A leucine on a loop of the target offers a hydrophobic foothold in a site otherwise rich in arginines. The target is the G/U mismatch-specific DNA glycosylase from Pseudomonadota, and the binder is a 79-residue minibinder whose two helices are joined by a loop. Every structure and verdict here is a computed prediction, untested by experiment.

Target sequence: MNPLPDLLAPNLAVVFCGINPGLRAAEIGHHFAGRNNRFWTVLHRAGFTPTVFAPEDDARLLDHGCGLTTTVARASASAADLDAAEFRRDAPALIEKLEKYCPRFVAFLGRDAYRPFAPRHAAWGEQRERVGGAIAWLLPNPSGLNRMTLDDLVEAYAELHRAAL

Starting binder, the first lead: MSRRVVELLERLMDDLFNERFRLYAAFGEINESFDDDDDPEYRRLLAAYQREDARIDMLFDVIDEALERGYEELRRRAR

The two are predicted to dock like this:
Amino acid sequence: MNPLPDLLAPNLAVVFCGINPGLRAAEIGHHFAGRNNRFWTVLHRAGFTPTVFAPEDDARLLDHGCGLTTTVARASASAADLDAAEFRRDAPALIEKLEKYCPRFVAFLGRDAYRPFAPRHAAWGEQRERVGGAIAWLLPNPSGLNRMTLDDLVEAYAELHRAAL
Amino acid sequence: MSRRVVELLERLMDDLFNERFRLYAAFGEINESFDDDDDPEYRRLLAAYQREDARIDMLFDVIDEALERGYEELRRRAR
Repeated sequence: MNPLPDLLAPNLAVVFCGINPGLRAAEIGHHFAGRNNRFWTVLHRAGFTPTVFAPEDDARLLDHGCGLTTTVARASASAADLDAAEFRRDAPALIEKLEKYCPRFVAFLGRDAYRPFAPRHAAWGEQRERVGGAIAWLLPNPSGLNRMTLDDLVEAYAELHRAAL
Repeated sequence: MSRRVVELLERLMDDLFNERFRLYAAFGEINESFDDDDDPEYRRLLAAYQREDARIDMLFDVIDEALERGYEELRRRAR
């Protein structure tokens, strides 16, 4: 299965970092393409994009100072494909990307994406320790599977938008 | 807290992470198999998943707190 290309450029304001590519996203080569994923709606409502982007428009995020990557590059096709050891193994590659592109913020999308870097009591929001030189920010996972309401997701993402302006 | 207990808790954290990820990935596939968010079977499955995910989060929080205390004690003893 081909990895989903990162959306990265030098000196972005925010790089959003998910767990790994979804199977649908990897198939079509565009981020957050899964059914009921709320990422694009949340980004728009939080102020990052002027409209709700379709996944096919994901590269336009670069025009708005934002990028996308994942902690683990390979897409998962089954429940048994990914484990804690793989996250730990792939974490250094993410740090190298962040050091290369030097974004102001890296925003981890859910605790599992942040886990390889986390202090154990990580609260939502700005973190004390930088990751790859970027200010680390912990956001809730935008998946429709997440029990957090859309409005609460939007508020969490809006807090980052206000910090990154 | 002994070093042995800290190591057991670390292994438990990995086991819980792997189990949660398996559930998330499996339900992600199930979710893609439905096309109507109002389907009663979908709603029932999603609610069950969300309850289990919340219980796993609580267990992570408790074990993280125990590990923090254990690491601090081990650092003190090493000085």

All mutations are in the binder, and residues belong to it unless marked as the target's.

## Design 1

Q: What comes of asparagine in place of Glu29, tyrosine in place of Asn31, glutamate in place of Leu67 and serine in place of Glu68?

A: The set is predicted to be harmful. Asn31, on helix 1, hydrogen-bonds to target Arg35 and Asn36, whereas the bulkier tyrosine merely rests against target Asn36. That loss may outweigh the new salt bridge from Glu67 to target Arg120. Positions 29 and 68 make little contact either way.

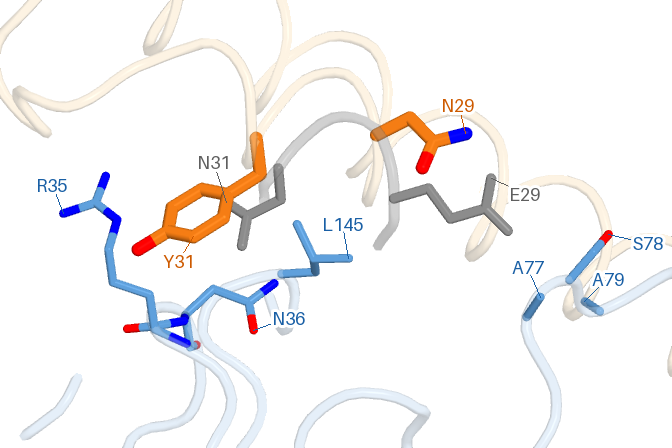
Tyrosine in place of Asn31 and asparagine in place of Glu29, with old side chains gray, new ones orange and target residues, including Arg35 and Asn36, blue. Only one of the repeated predictions is pictured each time, with dashes for its possible hydrogen bonds; the discussion ignores those that don't recur across predictions.

## Design 2

Q: How does the binder fare with leucine in place of Phe17, valine in place of Arg22, phenylalanine in place of Tyr42 and tryptophan in place of Phe60?

A: It roughly matches the current lead in silico and is not adopted. Leu17 and Val22 keep most of the old contacts. Phe42 lacks the hydroxyl that bonded to target Asn36, while the larger Trp60 reaches target Arg111 as well as Arg115. Gains and losses may cancel.

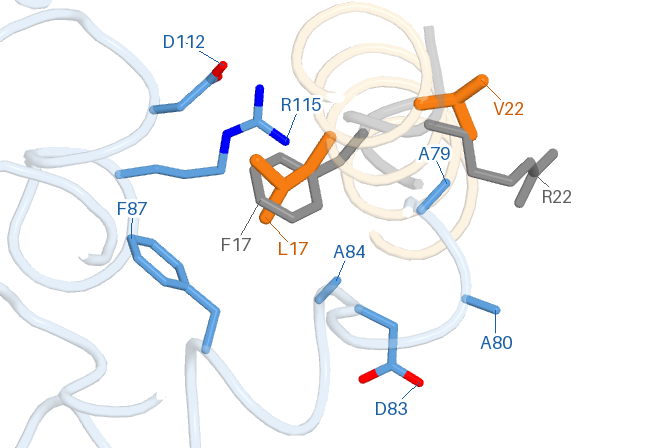
Leucine in place of Phe17 and valine in place of Arg22, with target Ala79, Ala84, Phe87 and Asp112.

## Design 3

Q: What about histidine in place of Arg20 and arginine in place of Glu65?

A: The pair is predicted to be harmless, and the lead stays. His20, on helix 1, gives up the salt bridge to target Asp112, and Arg65, on helix 2, loses touch with target His121. New contacts elsewhere, including a salt bridge from Asp14 to target Arg115, may compensate.

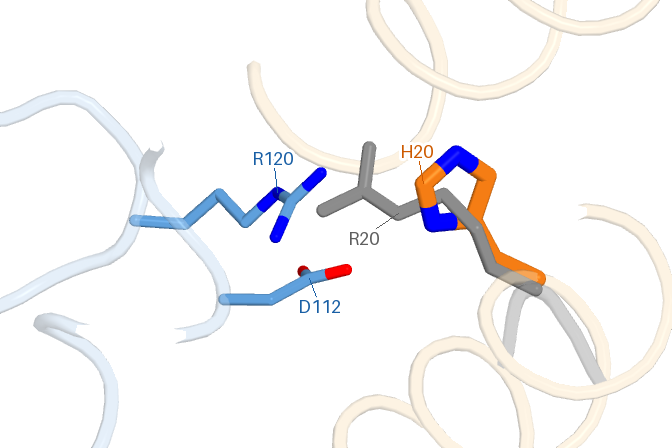
Histidine in place of Arg20, with target Asp112 and Arg120.

## Design 4

Q: What follows from phenylalanine in place of Tyr24, arginine in place of Glu32, glutamate in place of Asp53 and lysine in place of Glu65?

A: The design underperforms in silico. It cannot be placed reliably on the target, so its contacts are unknown. Glu32 lay against target Arg35, where another arginine could be repelled, but the other mutations may share the blame.

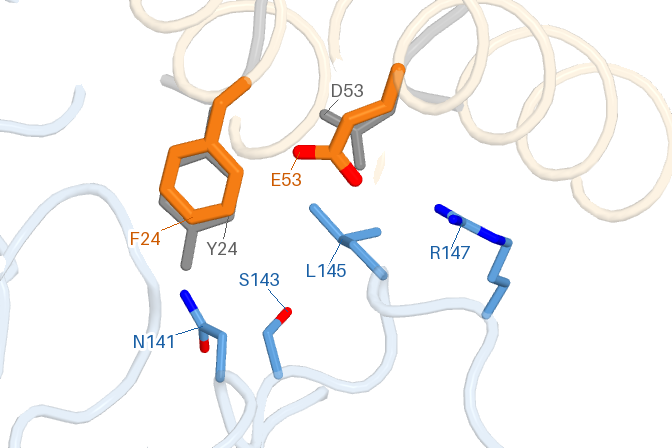
Phenylalanine in place of Tyr24 and glutamate in place of Asp53, with target Ser143, Leu145 and Arg147.

## Design 5

Q: What does phenylalanine in place of Tyr24 do alone?

A: It is predicted to be harmless, though it is not carried forward. The ring still lies against target Ser143 and Leu145. The hydroxyl seems dispensable in this lead, and this mutation alone does not explain design 4.

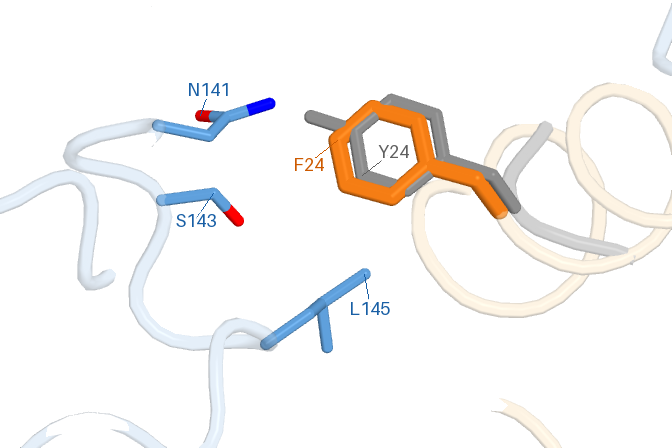
Phenylalanine in place of Tyr24, with target Asn141, Ser143 and Leu145.

## Design 6

Q: Where do alanine in place of Glu32, leucine in place of Phe34, phenylalanine in place of Tyr42 and tryptophan in place of Tyr71 leave the binder?

A: Together they are predicted to destabilize the complex. Ala32 loses the glutamate's hold on target Gly34 and Arg35, Phe42 cannot bond to target Asn36, and Trp71 makes no lasting contact. Leu34, in the loop, keeps its backbone bond to target Arg35, but Asn31 loses some of its own. A thinner network around that arginine is a plausible cause.

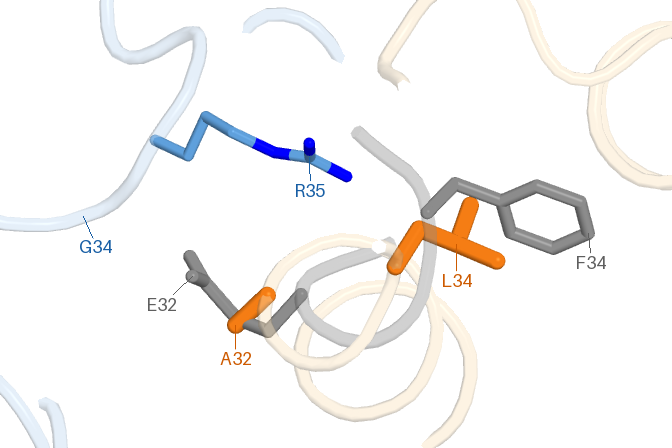
Alanine in place of Glu32 and leucine in place of Phe34, with target Gly34 and Arg35.

## Design 7

Q: What is the effect of histidine in place of Arg22, asparagine in place of Asp37, glutamine in place of Phe60 and arginine in place of Glu65?

A: This design outperforms the current lead in silico, and all four mutations are carried forward. His22 stays against target Ala79 and Ala80 and adds a hydrogen bond to the former's backbone. Asn37, in the loop, trades a salt bridge with target Arg35 for a hydrogen bond. On helix 2, Gln60 meets target Arg120 rather than Arg115, and Arg65 remains beside target His121. No single mutation can be credited.

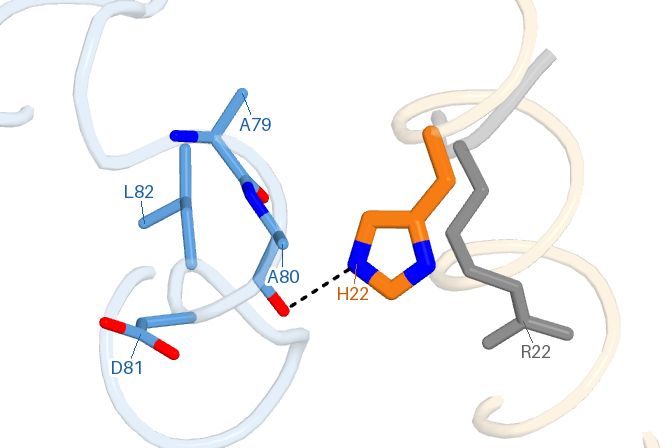
Histidine in place of Arg22, with target Ala79, Ala80 and Leu82.

## Design 8

Q: On this lead, what does histidine in place of Arg20 do by itself?

A: It is predicted to be helpful and joins the lead. The arginine formed a salt bridge with target Asp112 but sat close to the positive target Arg120. Histidine, largely uncharged, hydrogen-bonds to that aspartate and probably eases the repulsion. Tyr24 also gains a bond to target Asn141. The neutral result of design 3 suggests that the benefit depends on the surrounding sequence.

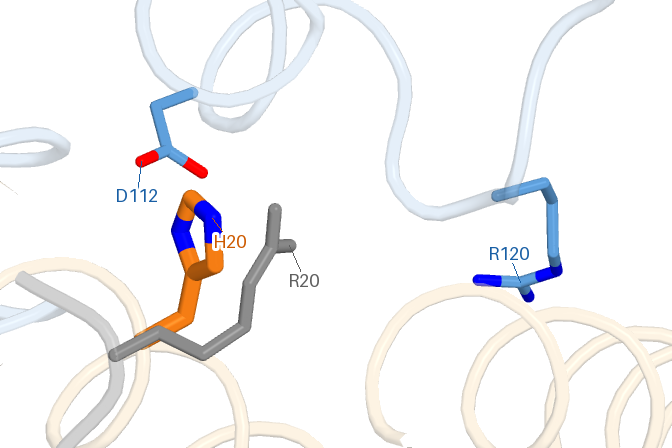
Histidine in place of Arg20, beside target Asp112 and Arg120.

## Design 9

Q: How about lysine in place of His20, tyrosine in place of Phe21, valine in place of Ala25 and glutamate in place of Asp57?

A: The combination is predicted to be harmful, despite new polar contacts. Lys20 forms a salt bridge with target Asp112 but restores the positive charge. Tyr21 bonds to target Asn20 and Ser76 while leaving target Ala79 and Phe87, and Val25 also meets target Ser76. Glu57 exchanges target Arg111 for Arg120 and Arg147. The charge or the poorer hydrophobic fit could be responsible.

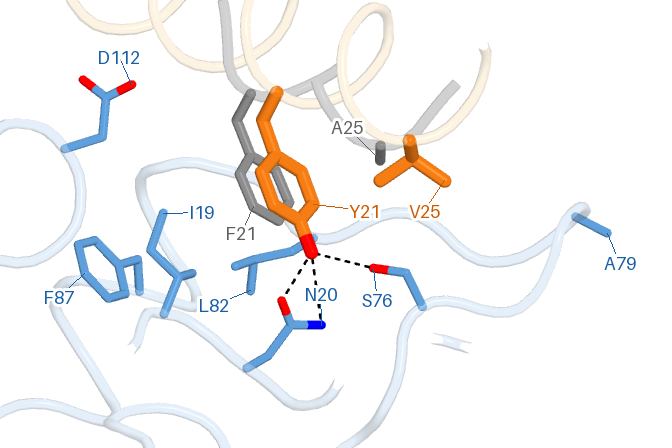
Tyrosine in place of Phe21 and valine in place of Ala25, with target Ile19, Asn20, Ser76 and Phe87.

## Design 10

Q: What happens with methionine in place of Phe17, alanine in place of Tyr24, methionine in place of Glu29 and histidine in place of Gln50?

A: The design falls behind the current lead in silico. Ala24 is too short to reach target Ile19, Asn141 and Leu145, and Met17 loses target Asp83 and Asp112. Met29 and His50 preserve the old contacts, so the missing helix 1 rings are the likelier cause.

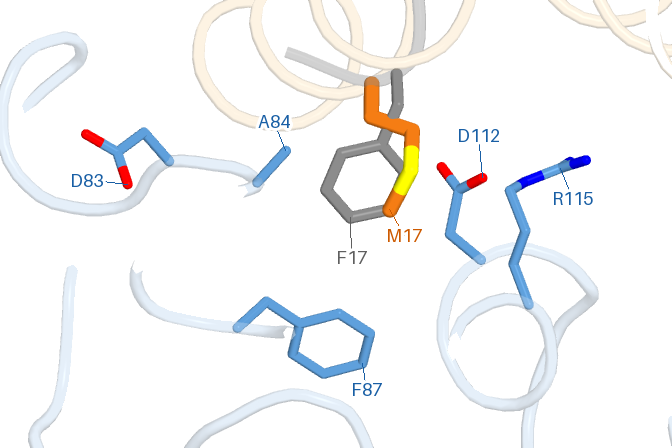
Methionine in place of Phe17, with target Ala84, Phe87, Asp112 and Arg115.

## Design 11

Q: What do leucine in place of Phe21 and histidine in place of Asn37 bring?

A: They are predicted to destabilize the complex. Leu21 keeps target Leu82 and Phe87 but no longer reaches target Ile19, Asn20 or Ala79. His37 touches target Arg35 and Asn36 without hydrogen-bonding, and Asn31 loses bonds to both. Either disturbance could account for the decline.

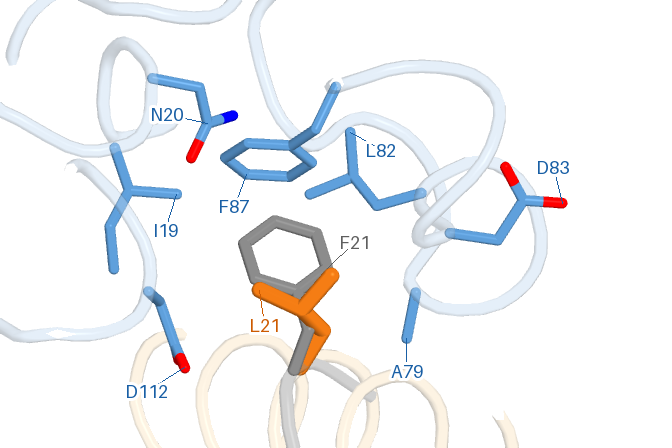
Leucine in place of Phe21, with target Ile19, Leu82 and Phe87.

## Design 12

Q: How do aspartate in place of Glu29 and valine in place of Ala54 turn out?

A: The pair underperforms in silico. Position 29 still only grazes the target, and Val54 meets target Arg147 as alanine did. The contacts offer no clear explanation, although both new residues generally suit helices less well.

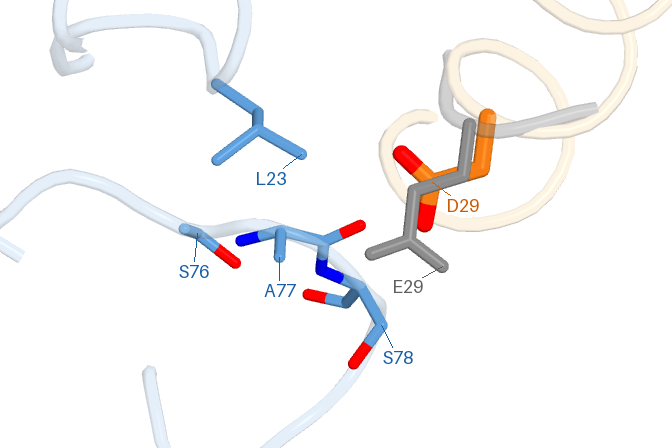
Aspartate in place of Glu29, with target Leu23, Ala77 and Ser78.

## Design 13

Q: What results from isoleucine in place of Phe21, leucine in place of Phe27, asparagine in place of Glu29 and methionine in place of Gln50?

A: The set is predicted to be very harmful, and no trustworthy bound arrangement emerges. It removes the ring beside target Ile19 and Phe87, another ring against target Leu145, and the amide that bonds to that leucine's backbone. These losses may compound.

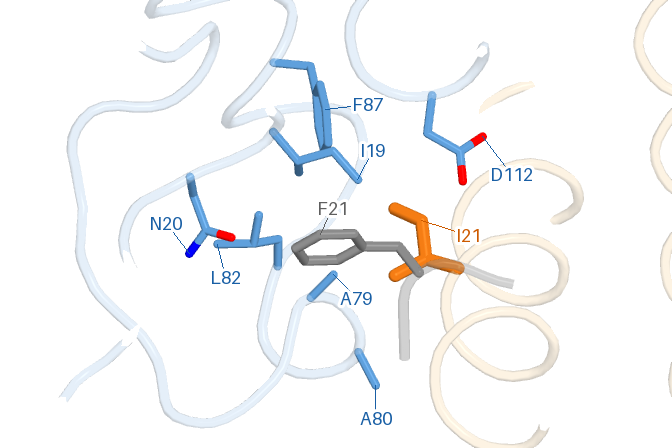
Isoleucine in place of Phe21, with target Ile19, Leu82 and Phe87.

## Design 14

Q: What about proline in place of Met13, serine in place of Asp14, aspartate in place of Asn37 and lysine in place of Tyr49?

A: These are predicted to destabilize the complex severely, leaving its geometry uncertain. Proline may disrupt helix 1, and serine cannot reproduce the salt bridges from Asp14 to target Arg88 and Arg115. Lysine replaces a ring that covered target Leu145. Asp37 simply restores the starting residue.

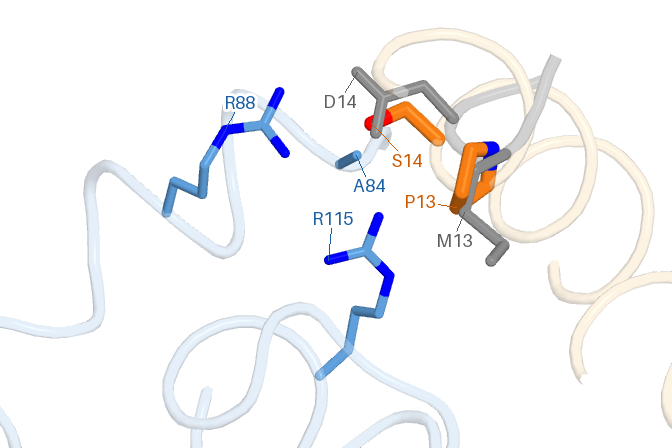
Serine in place of Asp14 and proline in place of Met13, laid onto the earlier design's pose, with target Ala84, Arg88 and Arg115.

## Design 15

Q: What comes of valine in place of Gly28 and threonine in place of Asp35?

A: The pair is predicted to stabilize the complex and is kept. Val28 only brushes target Leu145, and Thr35 only brushes target Arg35, just like their predecessors, so local contacts do not explain the gain. Replacing glycine may steady helix 1. Further away, Phe17 shifts from target Ala84 toward Arg111 and Pro119.

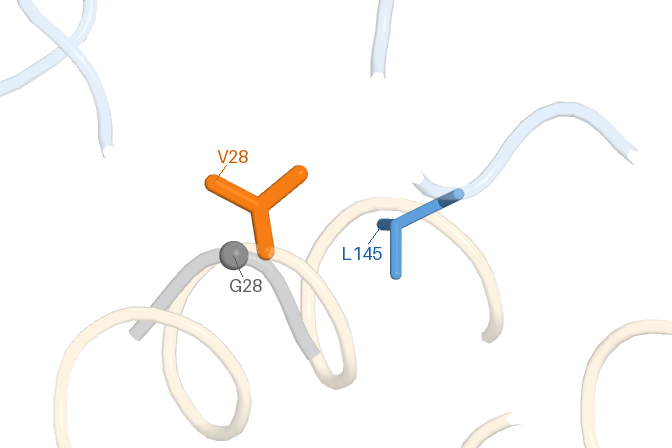
Valine in place of Gly28, with target Leu145.

## What the target wants

Design 15 is the best overall and far outperforms the starting binder in silico. It carries the mutations from designs 7, 8 and 15.

Final sequence: MSRRVVELLERLMDDLFNEHFHLYAAFVEINESFTDNDDPEYRRLLAAYQREDARIDMLQDVIDRALERGYEELRRRAR

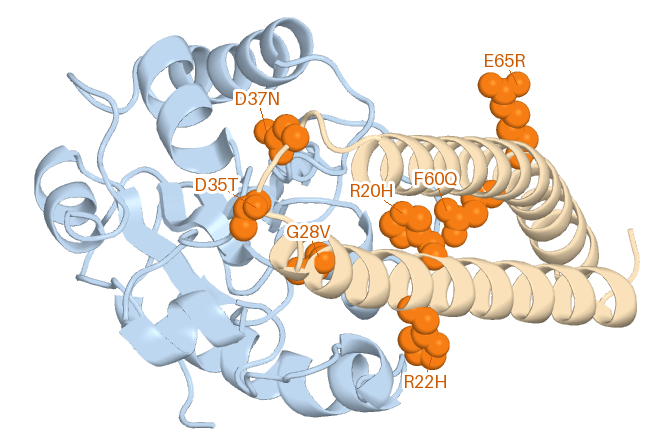
The final complex, with the target pale blue, the binder pale orange and side chains that differ from the start as orange spheres.

The predictions favor aromatic rings on helix 1, especially Phe21 against target Ile19, Leu82 and Phe87, and a ring at position 24. That ring joins Phe27, Leu46 and Tyr49 around target Leu145. Position 17 appears to tolerate leucine.

They also favor compact hydrogen-bonding residues at target Arg35 and Asn36, supplied by Asn31, Glu32 and Asn37. Aspartates at 14, 53, 57 and 64 pair with the target's arginines, and histidine at 20 suits target Asp112 better than arginine does in the later lead.

Although mostly changed in groups, the features to avoid appear to be positive charge near the target's arginines, smaller side chains at 21 and 24, bulky rings at 31 and 37, and proline within helix 1.